The starting design is an 88-residue minibinder that lies along an exposed strand of its target, Host specificity protein A from unclassified Studiervirinae. The target sequence may represent one domain of that protein.

Target: MSYDVYYYKVSAGTEVVHKDDAERYAKAEGQDLERILDVISSMDRVEYYVCKKGTFEVVSMFALTVLEDMHHGKLAAFLADFTFEEYRNLGELAKTRMWYLKRFCETYGLTKYQRSRHLSESRQLVITKEV

Starting design: DIEIYIDLDGNGNAEKFSFDAEKHPKLFKKLRKMGFSLAPVLMFLIYLKVAKSKDKELKEYIKKAFENFAKKNGIDDFEELFEELFKQ

Predicted complex (target, then binder):
Amino acid sequence: MSYDVYYYKVSAGTEVVHKDDAERYAKAEGQDLERILDVISSMDRVEYYVCKKGTFEVVSMFALTVLEDMHHGKLAAFLADFTFEEYRNLGELAKTRMWYLKRFCETYGLTKYQRSRHLSESRQLVITKEV
Amino acid sequence: DIEIYIDLDGNGNAEKFSFDAEKHPKLFKKLRKMGFSLAPVLMFLIYLKVAKSKDKELKEYIKKAFENFAKKNGIDDFEELFEELFKQ
């Protein structure tokens, strides 16, 4: 399935562009919407919204920033990464998302990207990968 | 500030659009009073700028997406708002 991608290069201090979509996913994840929006809006970033072809119906969204990591130097870091459950594990969606991650890295001269995953309330897994 | 990019079919061919709310303050204020989030306002402004494009396929695509959005959200006066920006 083909997708339309809308993405926005946004300066720190500007609110999340698709606030309603971020709210929808924050509720699905059981997270504090205002805290998430504040953290994302505090960073220079690119916000990506992957939509069903010919619509503005968002099926996946993610936001990337350049992060200076003490151990790995500058890398692409995910500020948000949400996919609607029905669209999880779709190969073409994953290829589209990876293509844009690689393009972000290319644009900012980055060779690495970083993801994090909560293992528990007190533990977090941070994974750094080569592009 | 916000730089806007649209990539149909996810193929990497994105069209760039600049957004400047100061150039459309009355429209922006009106859309916010109607309770729209920032995304529908930006998509509406993208549609208006695309309508000036020579790319017929992109224009048709975005037009259909805005029409579907307006129908889904019960927006009957979308074309009036649209025409105010296009008379230039």

The binder's first strand runs antiparallel to the target's, with backbone hydrogen bonds from binder D1, E3, Y5, D7 and G10 to target S11, K9, Y7, V5 and Y3. The binder's helices cover the adjacent surface: R32 forms a salt bridge with target E15, A39 hydrogen-bonds to the backbone of target V17, L42 rests on target Y8, and M43 and F69 meet target F56. Every structure and binding effect described here is computed, not measured.

The first candidate carries E to D at position 3, I to M at 4, Y to L at 5 and L to Y at 42. Per the model, binding moves sharply downward from the starting design. The original residues lie against target K9, Y8 and Y7, so the substitutions may disturb both faces of the paired strand. The candidate has no reliable placement from which to check this.

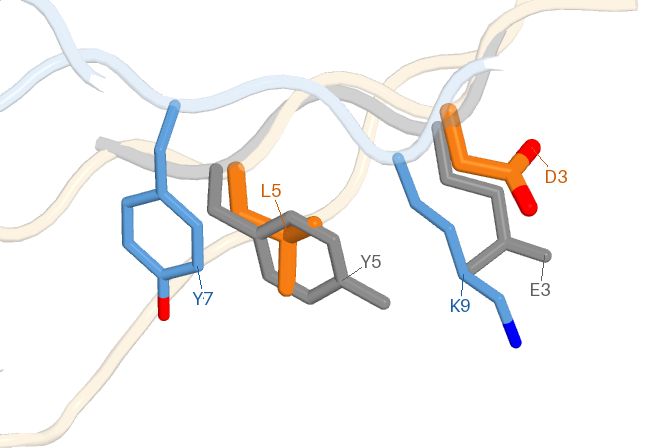
Binder Y to L at 5 and E to D at 3 near target Y7 and K9, with old side chains gray, new ones orange and target residues blue, as in all close-ups. Dashes in these pictures mark polar contacts in a single prediction; the discussion ignores those that don't recur across predictions.

Introduced into the starting design, Y to F at position 5, L to Y at 8, G to D at 10 and A to L at 65 produce a predicted loss in binding. The original residues contact target Y7, D4, Y3 and T55, respectively. Added bulk or a new acid near target D4 could be responsible, but the modelled complex is too uncertain to say.

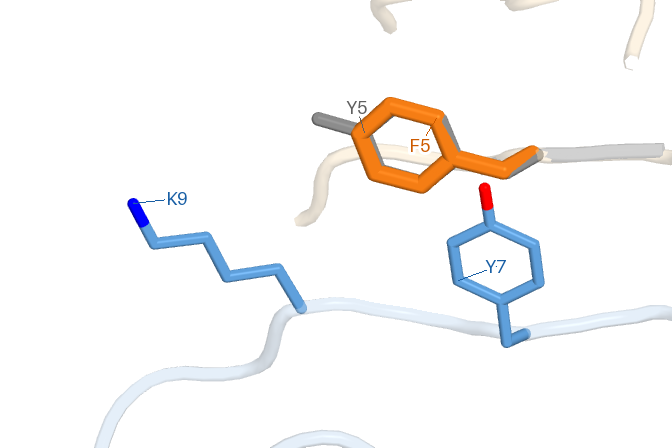
Binder Y to F at 5 beside target Y7 and K9.

The next candidate combines R to Y at position 32, L to V at 42 and Y to Q at 61. The prediction is reduced binding. It removes the charge that pairs with target E15, shortens the side chain on target Y8 and gives up the ring against target D4 and G54. Again no dependable pose emerges, and the starting design remains the current lead.

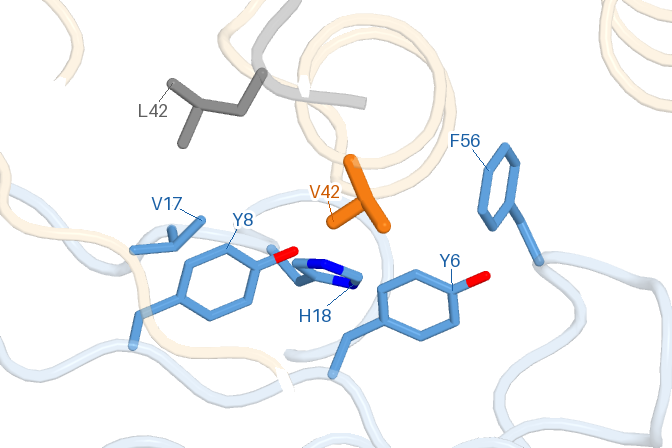
Binder L to V at 42, laid onto the earlier pose, among target Y6, Y8, V17, H18 and F56.

After D to H at position 7, P to F at 40, A to V at 65 and F to Y at 69, modelled binding moves sharply upward. Binder H7 keeps the bonds to target V5 and Y100, adds a hydrogen bond to Y7 and lies against Y7 and W99. A polar ring plausibly suits this aromatic cluster better than a carboxylate does. Binder V65 extends its contact from target T55 to G54 and F56, Y69 stays on F56, and F40 makes no lasting contact. The contributions cannot be separated, and all four substitutions pass into the current lead.

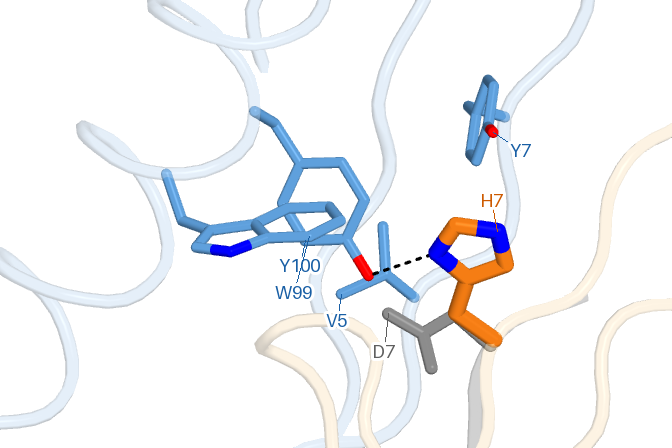
Binder D to H at 7 with target V5, Y7, W99 and Y100.

Introduced into the current lead, H to F at position 7, G to I at 12 and I to M at 46 produce a computed loss in binding. Binder F7 still sits in the aromatic cluster but cannot hydrogen-bond to the side chains of target Y7 and Y100, which suggests that ring contact alone is not enough. Binder M46 stays on target Y6, and I12 finds no steady partner.

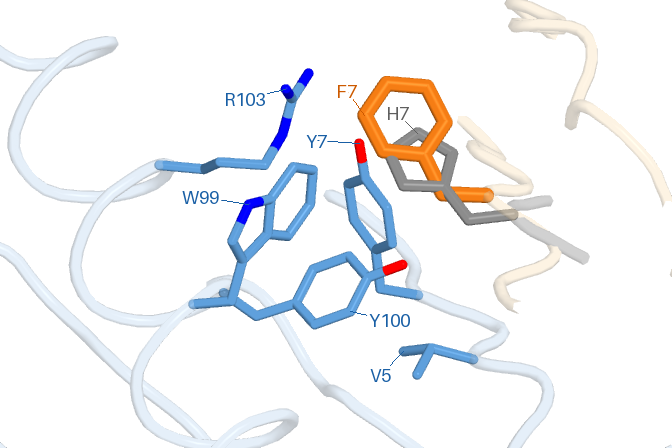
Binder H to F at 7 with target V5, Y7, W99, Y100 and R103.

Another candidate carries D to T at position 1, Y to E at 5 and L to Y at 8, and is predicted to bind less well. Binder E5 gains a hydrogen bond to target Y7 and a salt bridge with R103. However, T1 loses the backbone bond to target S11, Y8 only grazes target D4, and H7 loses its hydrogen bond to target Y7. These losses appear to outweigh the new charge pair.

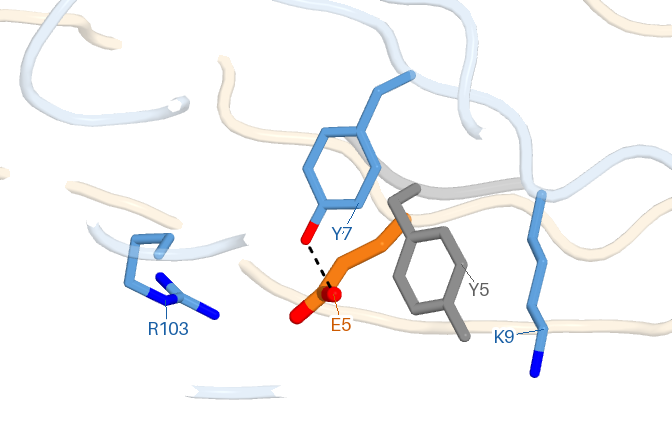
Binder Y to E at 5 near target Y7, K9 and R103.

Per the model, binding after I to V at position 6, A to K at 39 and N to H at 68 moves upward. Binder K39 retains the backbone bond to target V17, lies along H18 and F56, and forms salt bridges with D20 and D21. A long, positively charged side chain complements this acidic patch and is the likeliest source of the gain, although it is not tested alone. Binder V6 stays on target Y6, while H68 has no steady contact. This candidate becomes the current lead.

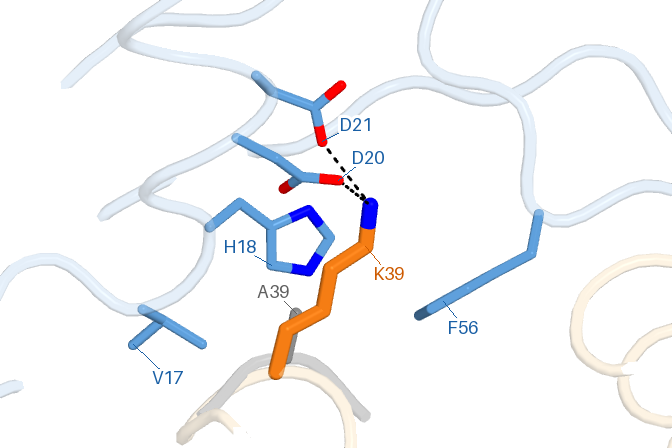
Binder A to K at 39 with target V17, H18, D20, D21 and F56.

In this lead, L to K at position 8, R to Q at 32 and Y to W at 69 produce a large predicted loss in binding. Binder K8 leaves target D4 despite their opposite charges, and Q32 gives up the salt bridge with target E15. Binder W69 still meets target F56 but lacks the hydrogen bond that Y69 makes to target D20 in the lead.

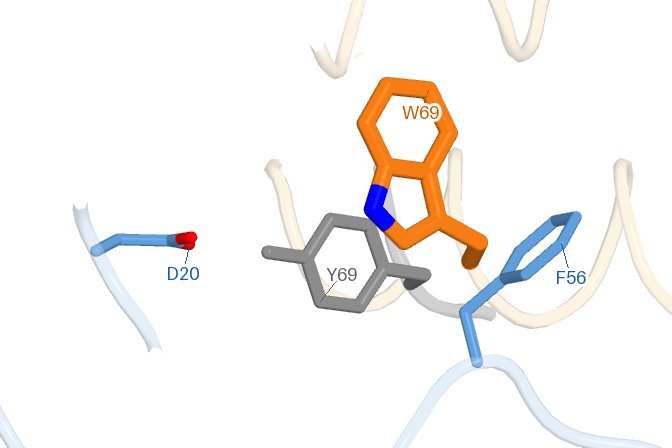
Binder Y to W at 69 beside target D20 and F56.

With D to N at position 1, L to E at 38 and Y to S at 69, the prediction is much weaker binding. Binder N1 keeps its backbone bond, but S69 loses both target D20 and F56. The pose shifts, and binder E38 leaves target E15 and V17 for H18, K19 and D20, gaining hydrogen bonds to the backbone but placing acid beside acid. The links from binder R32 to target E15 and from K39 to target V17 also break.

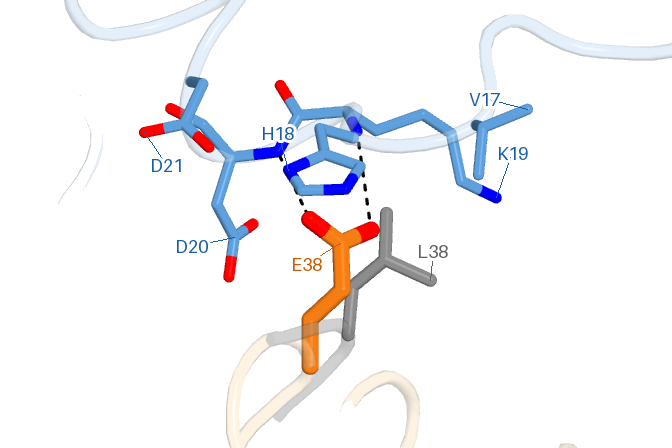
Binder L to E at 38, with the old binder laid onto the new pose, near target V17, H18, K19, D20 and D21.

Following I to K at position 4, H to W at 7, L to W at 8 and G to H at 10, modelled binding falls steeply. Binder K4 no longer covers target Y8, W8 moves from target D4 to Y6, and H10 loses the backbone bond to target Y3. Binder W7 touches target Y7 but loses all of histidine's hydrogen bonds, including the backbone bond to V5. So much added bulk seems incompatible with close strand pairing.

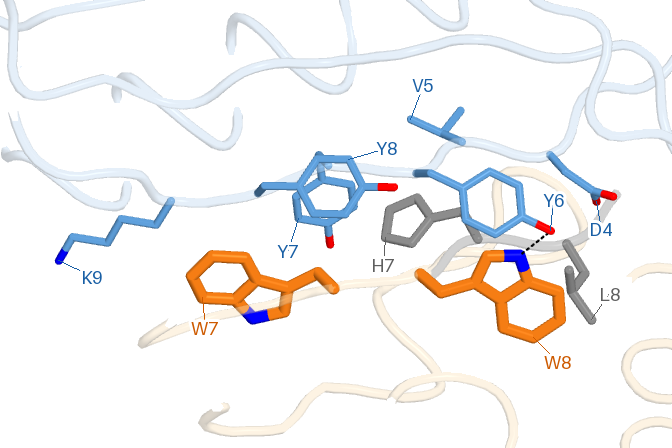
Binder H to W at 7 and L to W at 8, with the old binder laid onto the new pose, along target D4 through K9.

Introduced into the current lead, I to S at position 4, R to V at 32 and L to F at 42 produce a large computed loss in binding. Binder S4 still contacts target Y8, and F42 still contacts Y8 and V17, but V32 cannot pair with target E15. The missing salt bridge and serine's smaller nonpolar surface are both plausible causes.

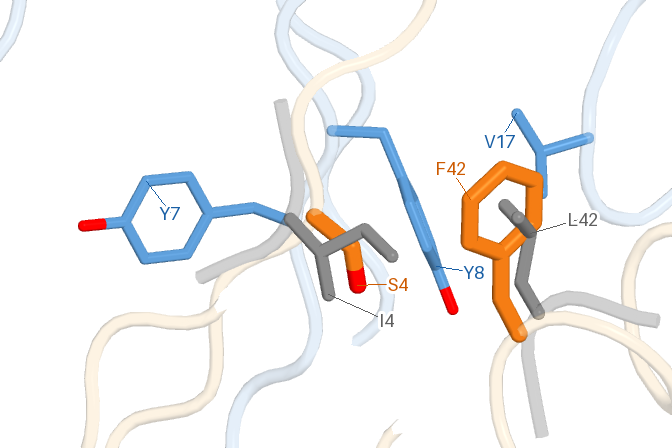
Binder L to F at 42 and I to S at 4 around target Y7, Y8 and V17.

The next candidate has K to L at position 39, Y to M at 61 and F to V at 66. Its predicted binding is greatly reduced. Binder L39 touches target V17 and H18 but loses the backbone bond and the salt bridges with D20 and D21. Binder M61 lacks the hydrogen bonds that Y61 makes to target D4 and G54 in the lead, and V66 falls short of target Y6 and F56. A new salt bridge from binder K72 to target D20 evidently does not compensate.

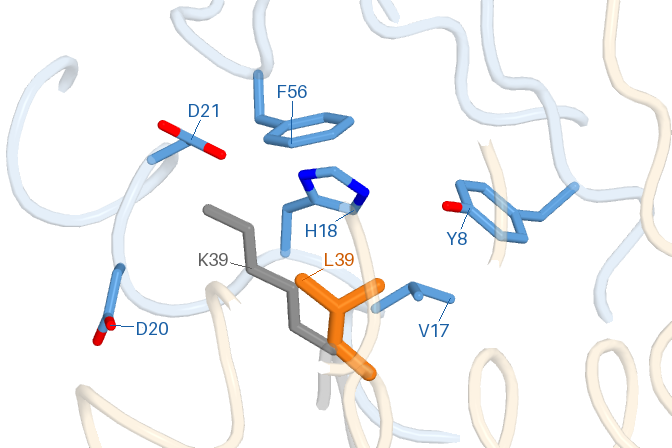
Binder K to L at 39 with target Y8, V17, H18, D20, D21 and F56.

Per the model, G to S at position 10, Y to Q at 61 and F to L at 66 move binding far downward. Binder S10 loses the backbone bond to target Y3, Q61 only brushes target D4 and G54, and L66 leaves target Y6 and F56. As in the preceding candidate, the rings at 61 and 66 go together, which suggests that at least one helps seat the third helix.

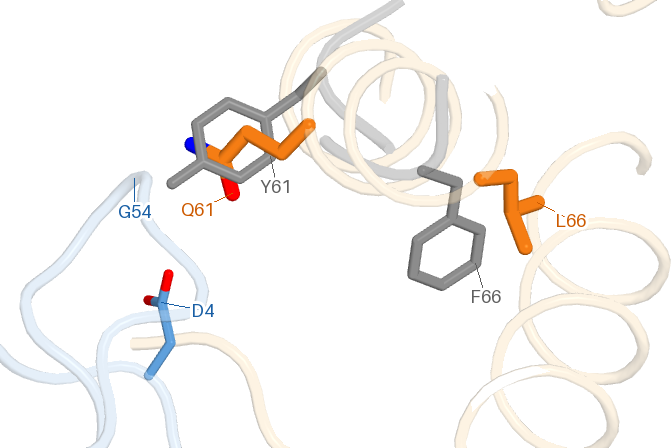
Binder Y to Q at 61 and F to L at 66, with the old binder laid onto the new pose, near target D4 and G54.

Placed in the current lead, I to Y at position 2, Y to L at 5 and L to R at 38 produce a large predicted loss in binding. Binder Y2 trades target Y8 for V10, while L5 stays on target Y7. Binder R38 gains a salt bridge with target E15 but leaves V17. Backbone bonds to target S11 and V17 disappear, so the new charge pair may come at the expense of overall fit.

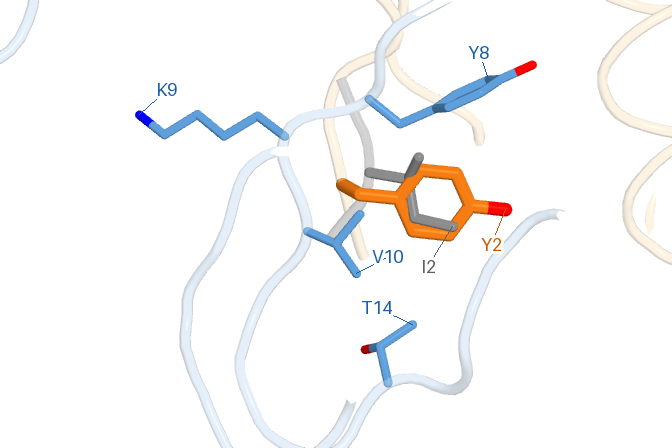
Binder I to Y at 2 near target Y8, K9, V10 and T14.

A further candidate combines R to M at position 32, Y to L at 69 and K to F at 72. The model predicts much weaker binding. Binder M32 merely skims target E15, L69 keeps target F56 but cannot hydrogen-bond to D20, and F72 loses lysine's slight contact with target E57. All three put nonpolar groups where the target offers acids, a probable mismatch.

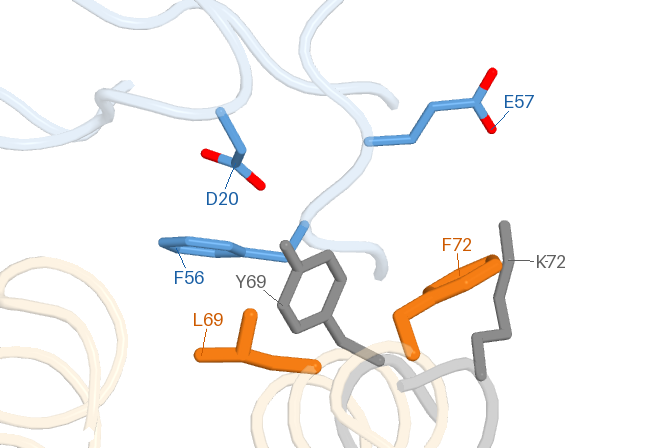
Binder Y to L at 69 and K to F at 72 near target D20, F56 and E57.

After V to I at position 6, H to F at 7, L to K at 38 and F to Y at 66, computed binding drops sharply. In the lead, these positions contact target Y6, the Y7 and Y100 pair, V17 and F56, among others. Losing histidine's hydrogen bonds may contribute again, but the candidate cannot be placed with enough certainty to identify a cause.

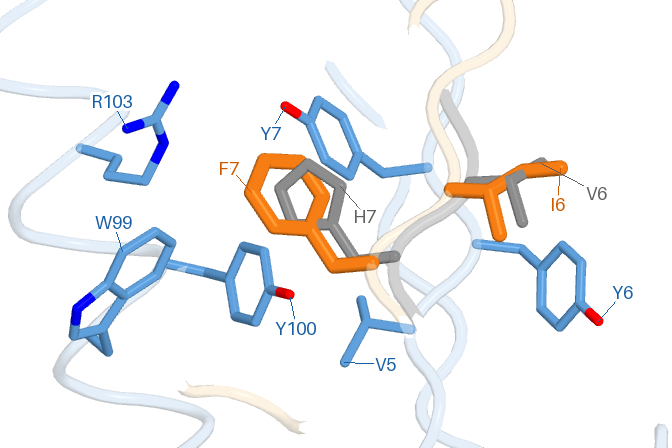
Binder H to F at 7 and V to I at 6 with target V5, Y6, Y7, W99, Y100 and R103.

Introduced into the current lead, G to S at position 10, E to K at 15 and E to R at 83 produce a predicted gain in binding. None of the new residues contacts the target steadily, and S10 gives up the backbone bond to target Y3, so the contacts do not explain the result. A more positive binder might suit the acidic site, but that is conjecture. All three substitutions are kept.

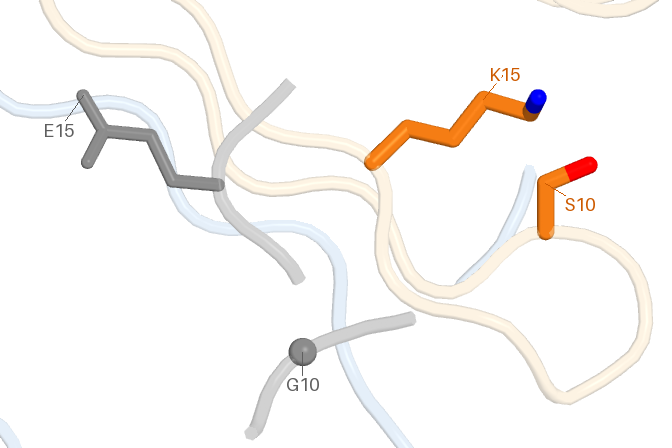
Binder G to S at 10 and E to K at 15, with the old binder laid onto the new pose and no target residue close enough to draw.

This candidate is the best overall, with a confidently modelled interface and predicted binding far above that of the starting design. It differs from the start by V6, H7, S10, K15, K39, F40, V65, H68, Y69 and R83.

Final design: DIEIYVHLDSNGNAKKFSFDAEKHPKLFKKLRKMGFSLKFVLMFLIYLKVAKSKDKELKEYIKKVFEHYAKKNGIDDFEELFRELFKQ

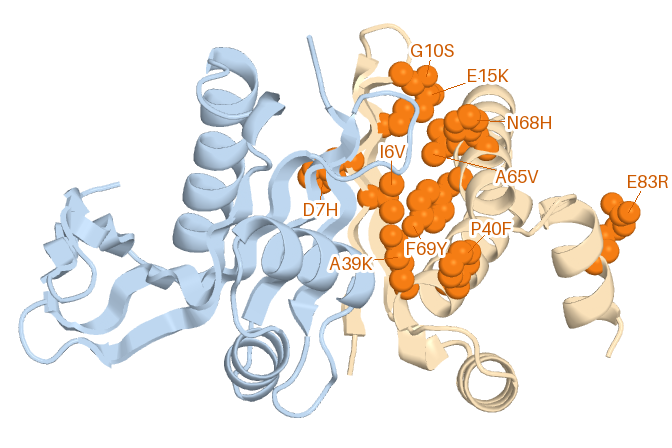
The final complex, with the target pale blue, the binder pale orange and side chains that differ from the start as orange spheres.

Because substitutions always arrive in groups, the preferences at individual positions are inferences. The predictions favor a binder strand paired with target V5 through S11, with aliphatic side chains at binder positions 2, 4, 6 and 8 against target Y8, Y6 and D4. On the opposite face, they favor tyrosine at 5 and a compact, hydrogen-bonding ring such as histidine at 7, beside target Y7 and Y100.

On the binder's helices, they favor arginine at 32 for target E15, lysine at 39 for target D20 and D21, and leucines at 38 and 42 over target V17. Binder V65, F66 and Y69 cover target F56, while the tyrosines at 61 and 69 also hydrogen-bond to target D4 and D20. The predictions disfavor combinations that crowd the paired strand, remove the positive charges at 32 or 39, put a charge at 38, or replace the rings at 61, 66 and 69. A new salt bridge is not predicted to rescue a design that loses established packing and hydrogen bonds.